# An antibody against bacterial NADH dehydrogenase, side chain by side chain

Our target comes from a bacterial NADH dehydrogenase and may be a single domain of that enzyme. The site spans several strands, with neighbouring helices and loops, and mixes charged side chains, hydrophobic patches and exposed backbone.

Here is the target: MKKLYVCLGSACHLKGAEKIAKIFEEMIETHGLKDKIILKGSFCLGPCLEAVVIKFEDRIIKNVTPENAKEVFEKEILPLLED

And here is our starting binder, an antibody Fv: VH: EVQLVESGGGLVQPGGSLRLSCAASGFTFSEYSMNWVRQAPGKGLEWVGEIKHKELVRTTHYAESVKGRFTISRDDSKNSLYLQMNSLKTEDTAVYYCAREALVESDGDLLYDGIDPWGQGTTVTVSS VL: DIVMTQTPLSLSVTPGQPASISCKSSQSLVDSDGRTFLNWVLQKPGQSPQRLIYEASNRTSGVPDRFSGSGSGTDFTLKISRVEAEDVGVYYCMQSKPYYTFGQGTKLEIK

Residues are numbered sequentially along each chain, without an antibody numbering scheme. Nothing here has been measured: the structures and all effects on binding are a model's predictions. We compare each candidate with the parent sequence, meaning the best design up to that point.

## The heavy-chain CDR3 loop

We begin with phenylalanine in place of heavy-chain Asp109, which is predicted to boost binding. The aspartate only grazes the target, whereas the ring rests against target Cys44, Lys55 and Ile60. New hydrogen bonds also join the backbones of heavy-chain Gly108 and target Leu45, and light-chain Arg35 to target Tyr5. This patch probably suits an aromatic ring better than a short, charged group. The candidate becomes our parent sequence.

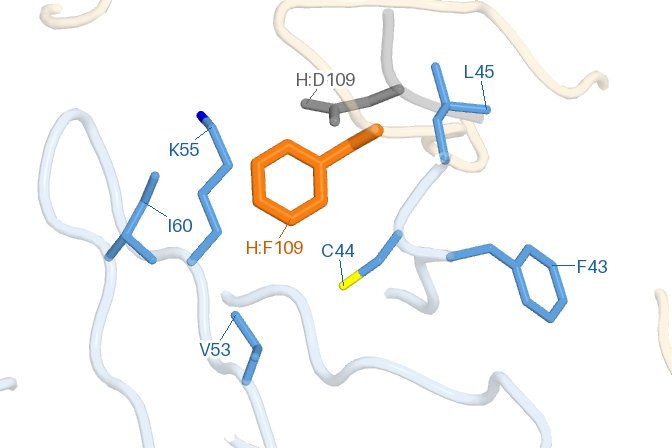
Phenylalanine (orange) in place of heavy-chain Asp109 (gray), with target residues including Cys44, Lys55 and Ile60 in blue. Dashes in these pictures mark polar contacts in a single prediction; some don't hold up in repeat predictions, and the text doesn't count them.

Next comes asparagine in place of heavy-chain Asp113, and predicted affinity decreases. The aspartate forms a salt bridge with target Lys3 and a hydrogen bond with target Tyr5. Asparagine, similar in shape but neutral, keeps neither, and light-chain Arg35 also lets go of that tyrosine. The charge seems useful in this setting, and we keep it.

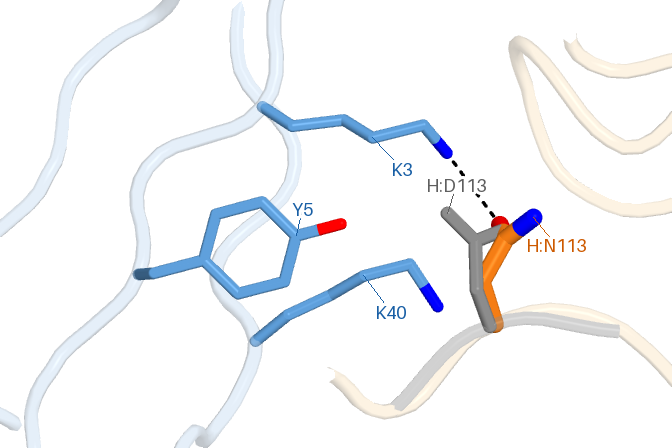
Asparagine in place of heavy-chain Asp113, near target Lys3, Tyr5 and Lys40.

## Around the target's Lys55

Now take serine in place of light-chain Asp33. By the model, this candidate is far less likely to bind. In the parent sequence, the aspartate makes a salt bridge with target Lys55 and lies against target Asp58. Serine cannot supply the charge, which may explain the drop, but the model finds no reliable placement for this antibody, so we have no new contacts to inspect.

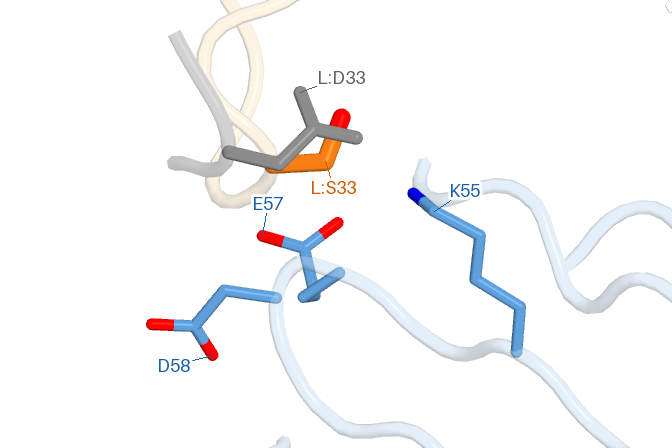
Serine in place of light-chain Asp33, laid onto the parent's pose beside target Lys55, Glu57 and Asp58.

What about threonine in place of light-chain Asp33? Predicted affinity decreases sharply. Threonine adds a methyl group to serine's framework but still offers target Lys55 no opposite charge, and the structure of the complex is again uncertain. The aspartate stays.

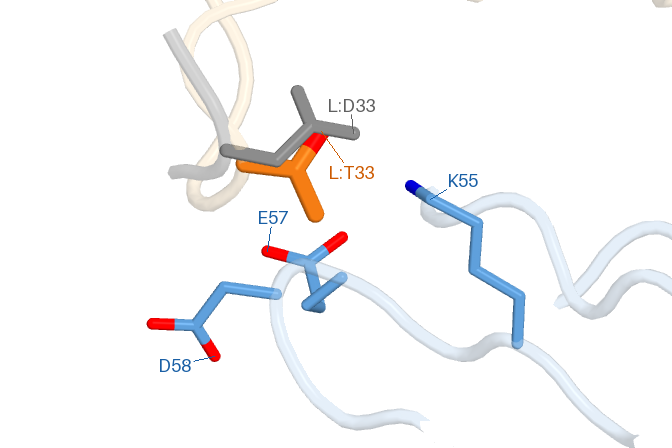
Threonine in place of light-chain Asp33, laid onto the parent's pose beside target Lys55, Glu57 and Asp58.

With tyrosine in place of heavy-chain Phe109, predicted affinity is about the same. Yet tyrosine gives up phenylalanine's close fit against target Cys44, Lys55 and Ile60, and the backbone bond from heavy-chain Gly108 to target Leu45 disappears. So the earlier gain may owe more to replacing a charge with a ring than to those particular contacts. We continue with phenylalanine.

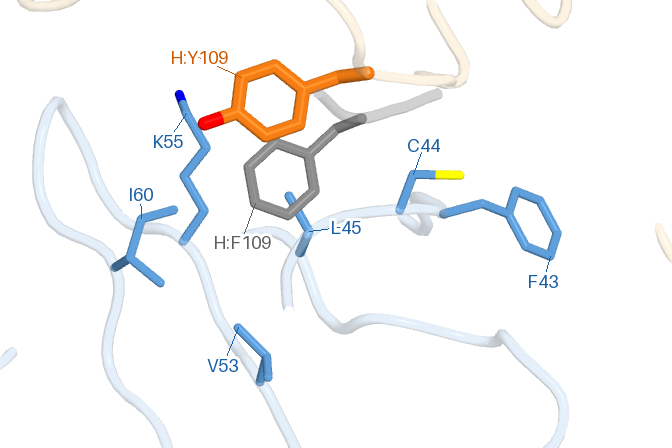
Tyrosine in place of heavy-chain Phe109, with target Phe43, Cys44, Leu45, Lys55 and Ile60.

## The target's amino terminus and nearby strands

Our next mutation, serine in place of light-chain Pro98, is predicted to boost binding. Proline sits against target Lys3 and Ile38, while serine meets target Met1. Elsewhere, light-chain Arg35 is no longer close to the like charge of target Lys55. Freeing the backbone from proline's ring may let the loop settle more comfortably, though the contacts alone don't establish why. Serine joins the parent sequence.

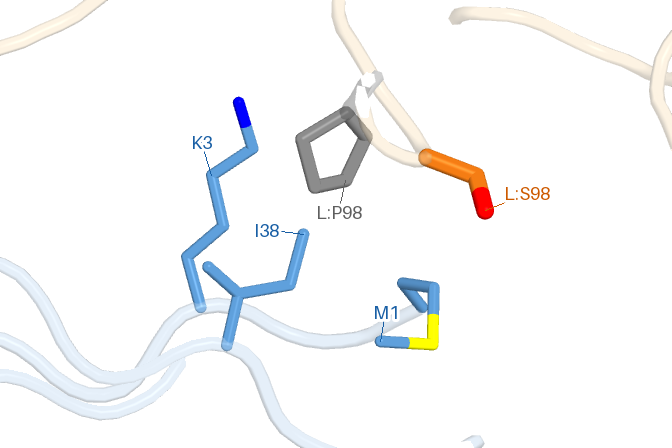
Serine in place of light-chain Pro98, near target Met1, Lys3 and Ile38.

Threonine in place of heavy-chain Tyr112 is predicted to diminish binding. The tyrosine covers target Gly41 and Phe43, and its backbone hydrogen-bonds to that glycine's backbone. Threonine finds other hydrogen bonds, to target Tyr5 and Gly41, but loses both the packing and the backbone pairing. Either loss could matter, and we set this candidate aside.

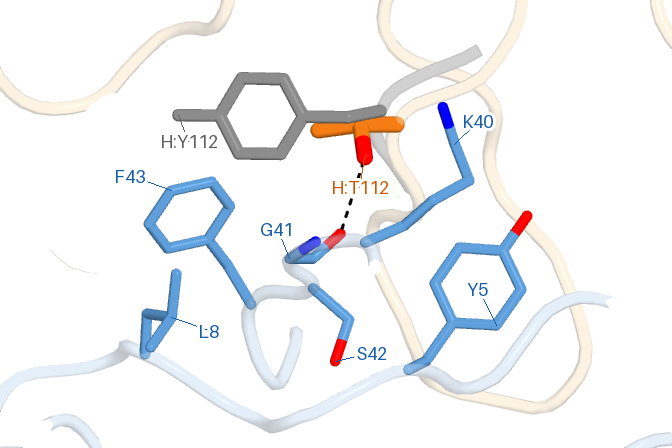
Threonine in place of heavy-chain Tyr112, with target Tyr5, Gly41 and Phe43.

Now we make two mutations together: leucine in place of heavy-chain Lys52, and arginine in place of light-chain Ser32. Predicted affinity hardly moves. Leucine removes a positive charge near target Lys40 but sacrifices a hydrogen bond to the backbone of target Leu39. Arginine leans on target Glu57 and Asp58, where serine bonded to the glutamate, but brings its charge near target Lys2. Gains and losses may cancel, though we cannot separate the two mutations. Neither is kept.

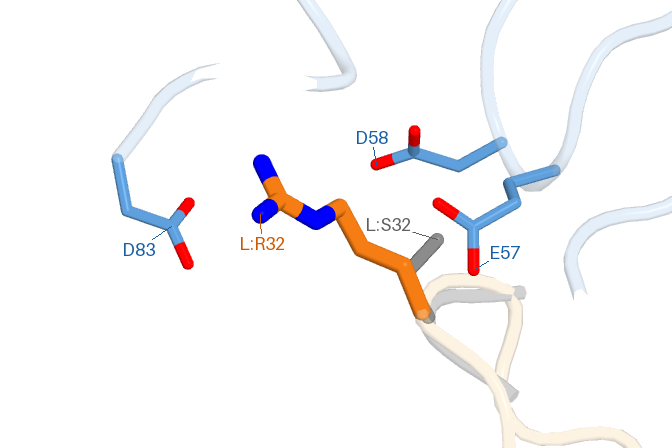
Arginine in place of light-chain Ser32, near target Glu57, Asp58 and Asp83.

Put tryptophan in place of light-chain Asp33, and the model makes binding far less likely. It cannot place this antibody with confidence, so the ring's contacts are unknown. Small polar residues and a large aromatic one now share the same result, which points to the missing salt bridge with target Lys55 as a likely common cause. We retain aspartate.

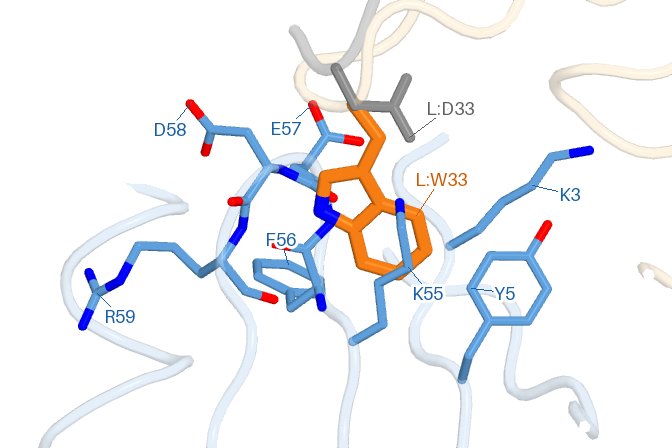
Tryptophan in place of light-chain Asp33, laid onto the parent's pose near target Lys55, Glu57 and Asp58.

## Along the target from Leu39 to Leu45

With tryptophan in place of heavy-chain Leu56, predicted affinity decreases steeply. Leucine nestles against target Leu39 and Lys40. Tryptophan touches these and also target Val6, Leu8, Ala21 and Gly41, while heavy-chain Glu55 loses its hydrogen bond to target His13. Notice that more contact need not mean a better fit: the bulky ring may crowd the site and displace its own loop. Leucine remains.

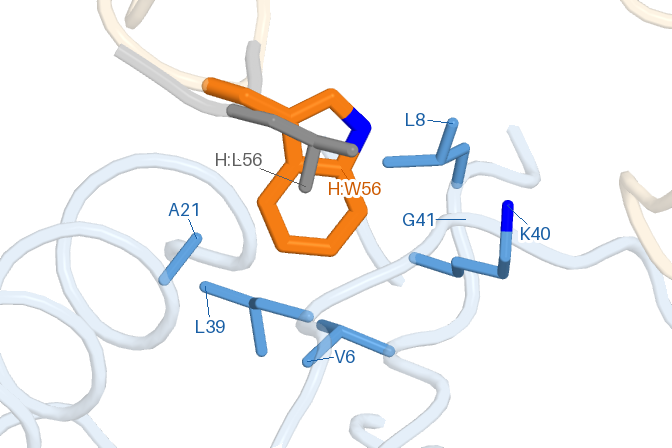
Tryptophan in place of heavy-chain Leu56, among target Val6, Leu8, Ala21, Leu39, Lys40 and Gly41.

Phenylalanine in place of heavy-chain Leu103 leaves predicted binding essentially unchanged. Either side chain rests on target Phe43, but with the ring present, heavy-chain Leu110 loses its packing there. We seem to be trading one hydrophobic contact for another, and the parent sequence stands.

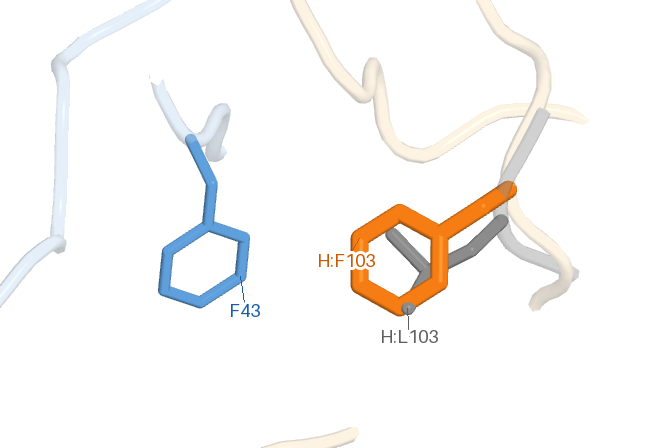
Phenylalanine in place of heavy-chain Leu103, beside target Phe43.

The next candidate has isoleucine in place of heavy-chain Leu110 and glutamate in place of heavy-chain Tyr112. Predicted affinity increases. Isoleucine preserves leucine's backbone bond to target Phe43 and its packing against target Phe43 and Leu45. Glutamate gives up tyrosine's contact with target Phe43, but keeps the backbone pairing with target Gly41 and adds a side-chain hydrogen bond to it. Threonine lost that pairing, so it may matter more than the ring.

Meanwhile, heavy-chain Leu111 gains contact with target Ser42, heavy-chain Leu103 leaves target Phe43, and heavy-chain Asp113 loses its salt bridge to target Lys3, which is apparently dispensable here. We carry both mutations forward without being able to credit either alone.

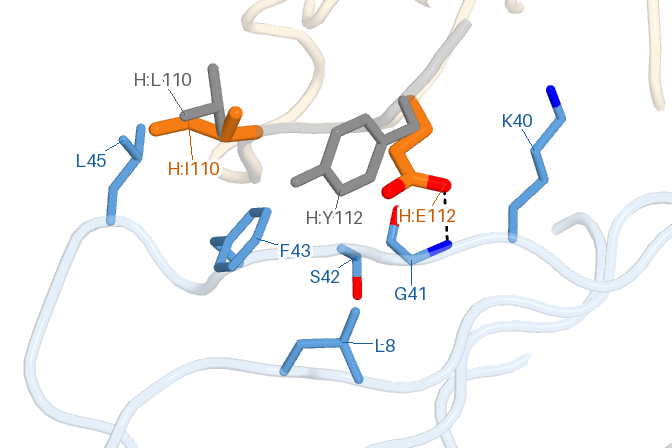
Isoleucine in place of heavy-chain Leu110 and glutamate in place of heavy-chain Tyr112, along target Gly41, Ser42, Phe43 and Leu45.

With phenylalanine in place of heavy-chain Gly108, the antibody is about as likely to bind, by the model. In the current parent sequence, glycine only brushes target Leu45. The mutation restores a backbone hydrogen bond there, but the ring finds nothing to rest on, perhaps explaining the flat result. We keep glycine.

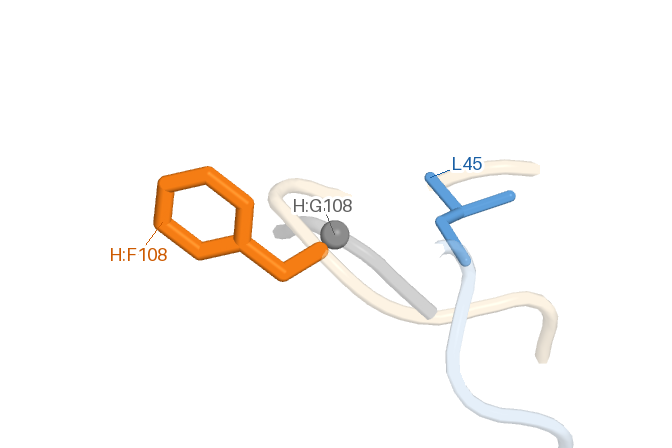
Phenylalanine in place of heavy-chain Gly108, beside target Leu45.

## Heavy-chain CDR2 and the target's Leu8

Leucine in place of heavy-chain His53 is predicted to boost binding. Histidine scarcely reaches target Leu8, whereas leucine packs against it, plausibly a better hydrophobic match. The neighbours respond too: heavy-chain Lys54 gains a salt bridge with target Glu18, while heavy-chain Glu55 settles against target His13 and no longer holds its charge close to target Glu18. This becomes the parent sequence.

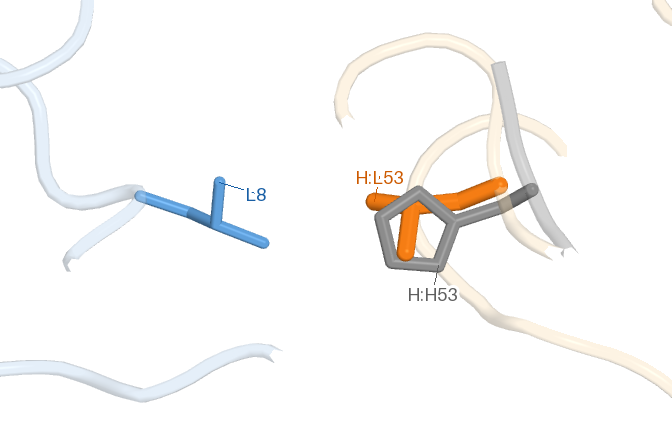
Leucine in place of heavy-chain His53, beside target Leu8.

When we put glycine in place of heavy-chain Glu55, predicted affinity stays about level. Glutamate touches target Leu8, His13 and Glu18 and hydrogen-bonds to the histidine. Glycine makes only glancing contact, and heavy-chain Phe109 also loses some packing. The contacts don't explain why this costs so little. The mutation is not carried forward.

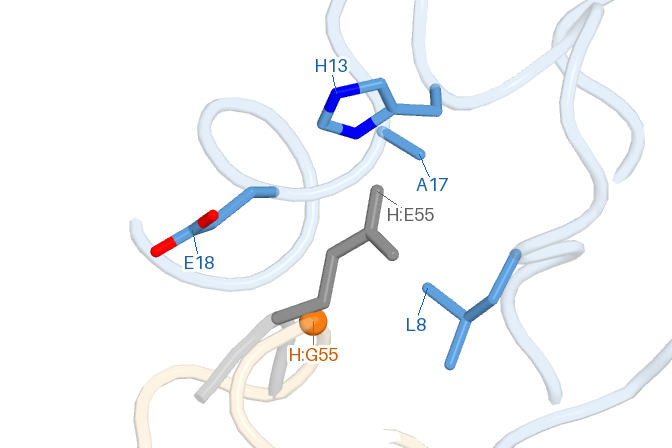
Glycine in place of heavy-chain Glu55, near target Leu8, His13, Ala17 and Glu18.

## The interface as a whole

The best design carries heavy-chain Leu53, Phe109, Ile110 and Glu112, together with light-chain Ser98. By the model, it is far more likely to bind than our starting antibody, and its interface is predicted with confidence.

Here is its sequence: VH: EVQLVESGGGLVQPGGSLRLSCAASGFTFSEYSMNWVRQAPGKGLEWVGEIKLKELVRTTHYAESVKGRFTISRDDSKNSLYLQMNSLKTEDTAVYYCAREALVESDGFILEDGIDPWGQGTTVTVSS VL: DIVMTQTPLSLSVTPGQPASISCKSSQSLVDSDGRTFLNWVLQKPGQSPQRLIYEASNRTSGVPDRFSGSGSGTDFTLKISRVEAEDVGVYYCMQSKSYYTFGQGTKLEIK

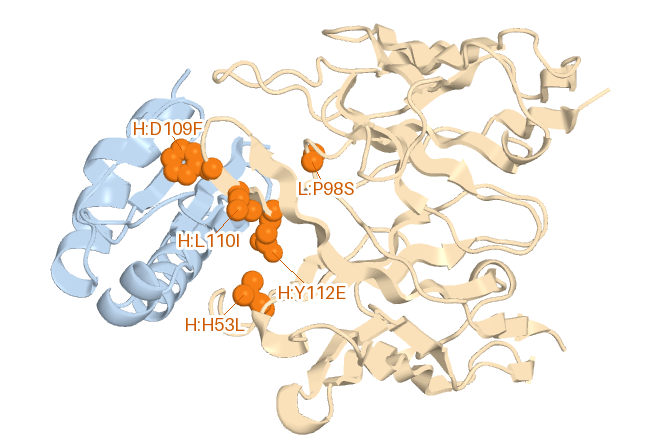
The whole final complex, with the target in pale blue, the antibody in pale orange and side chains that differ from the start as orange spheres.

So what does this target want? The predictions favor a heavy-chain CDR3 that pairs backbone to backbone with target Gly41 and Phe43, through positions 112 and 110, where glutamate and isoleucine work well together. They favor an aromatic ring at heavy-chain 109, and medium-sized hydrophobic side chains at heavy-chain 53 and 56, over target Leu8 and Leu39. Around that core, they favor aspartate at light-chain 33 facing target Lys55, aspartate over asparagine at heavy-chain 113, and serine over proline at light-chain 98.

Heavy-chain positions 55, 103 and 108 tolerate the alternatives we have seen. What the predictions tell us to avoid is removing the charge at light-chain 33, forcing a large ring into heavy-chain 56, or giving up the backbone pairing at heavy-chain 112.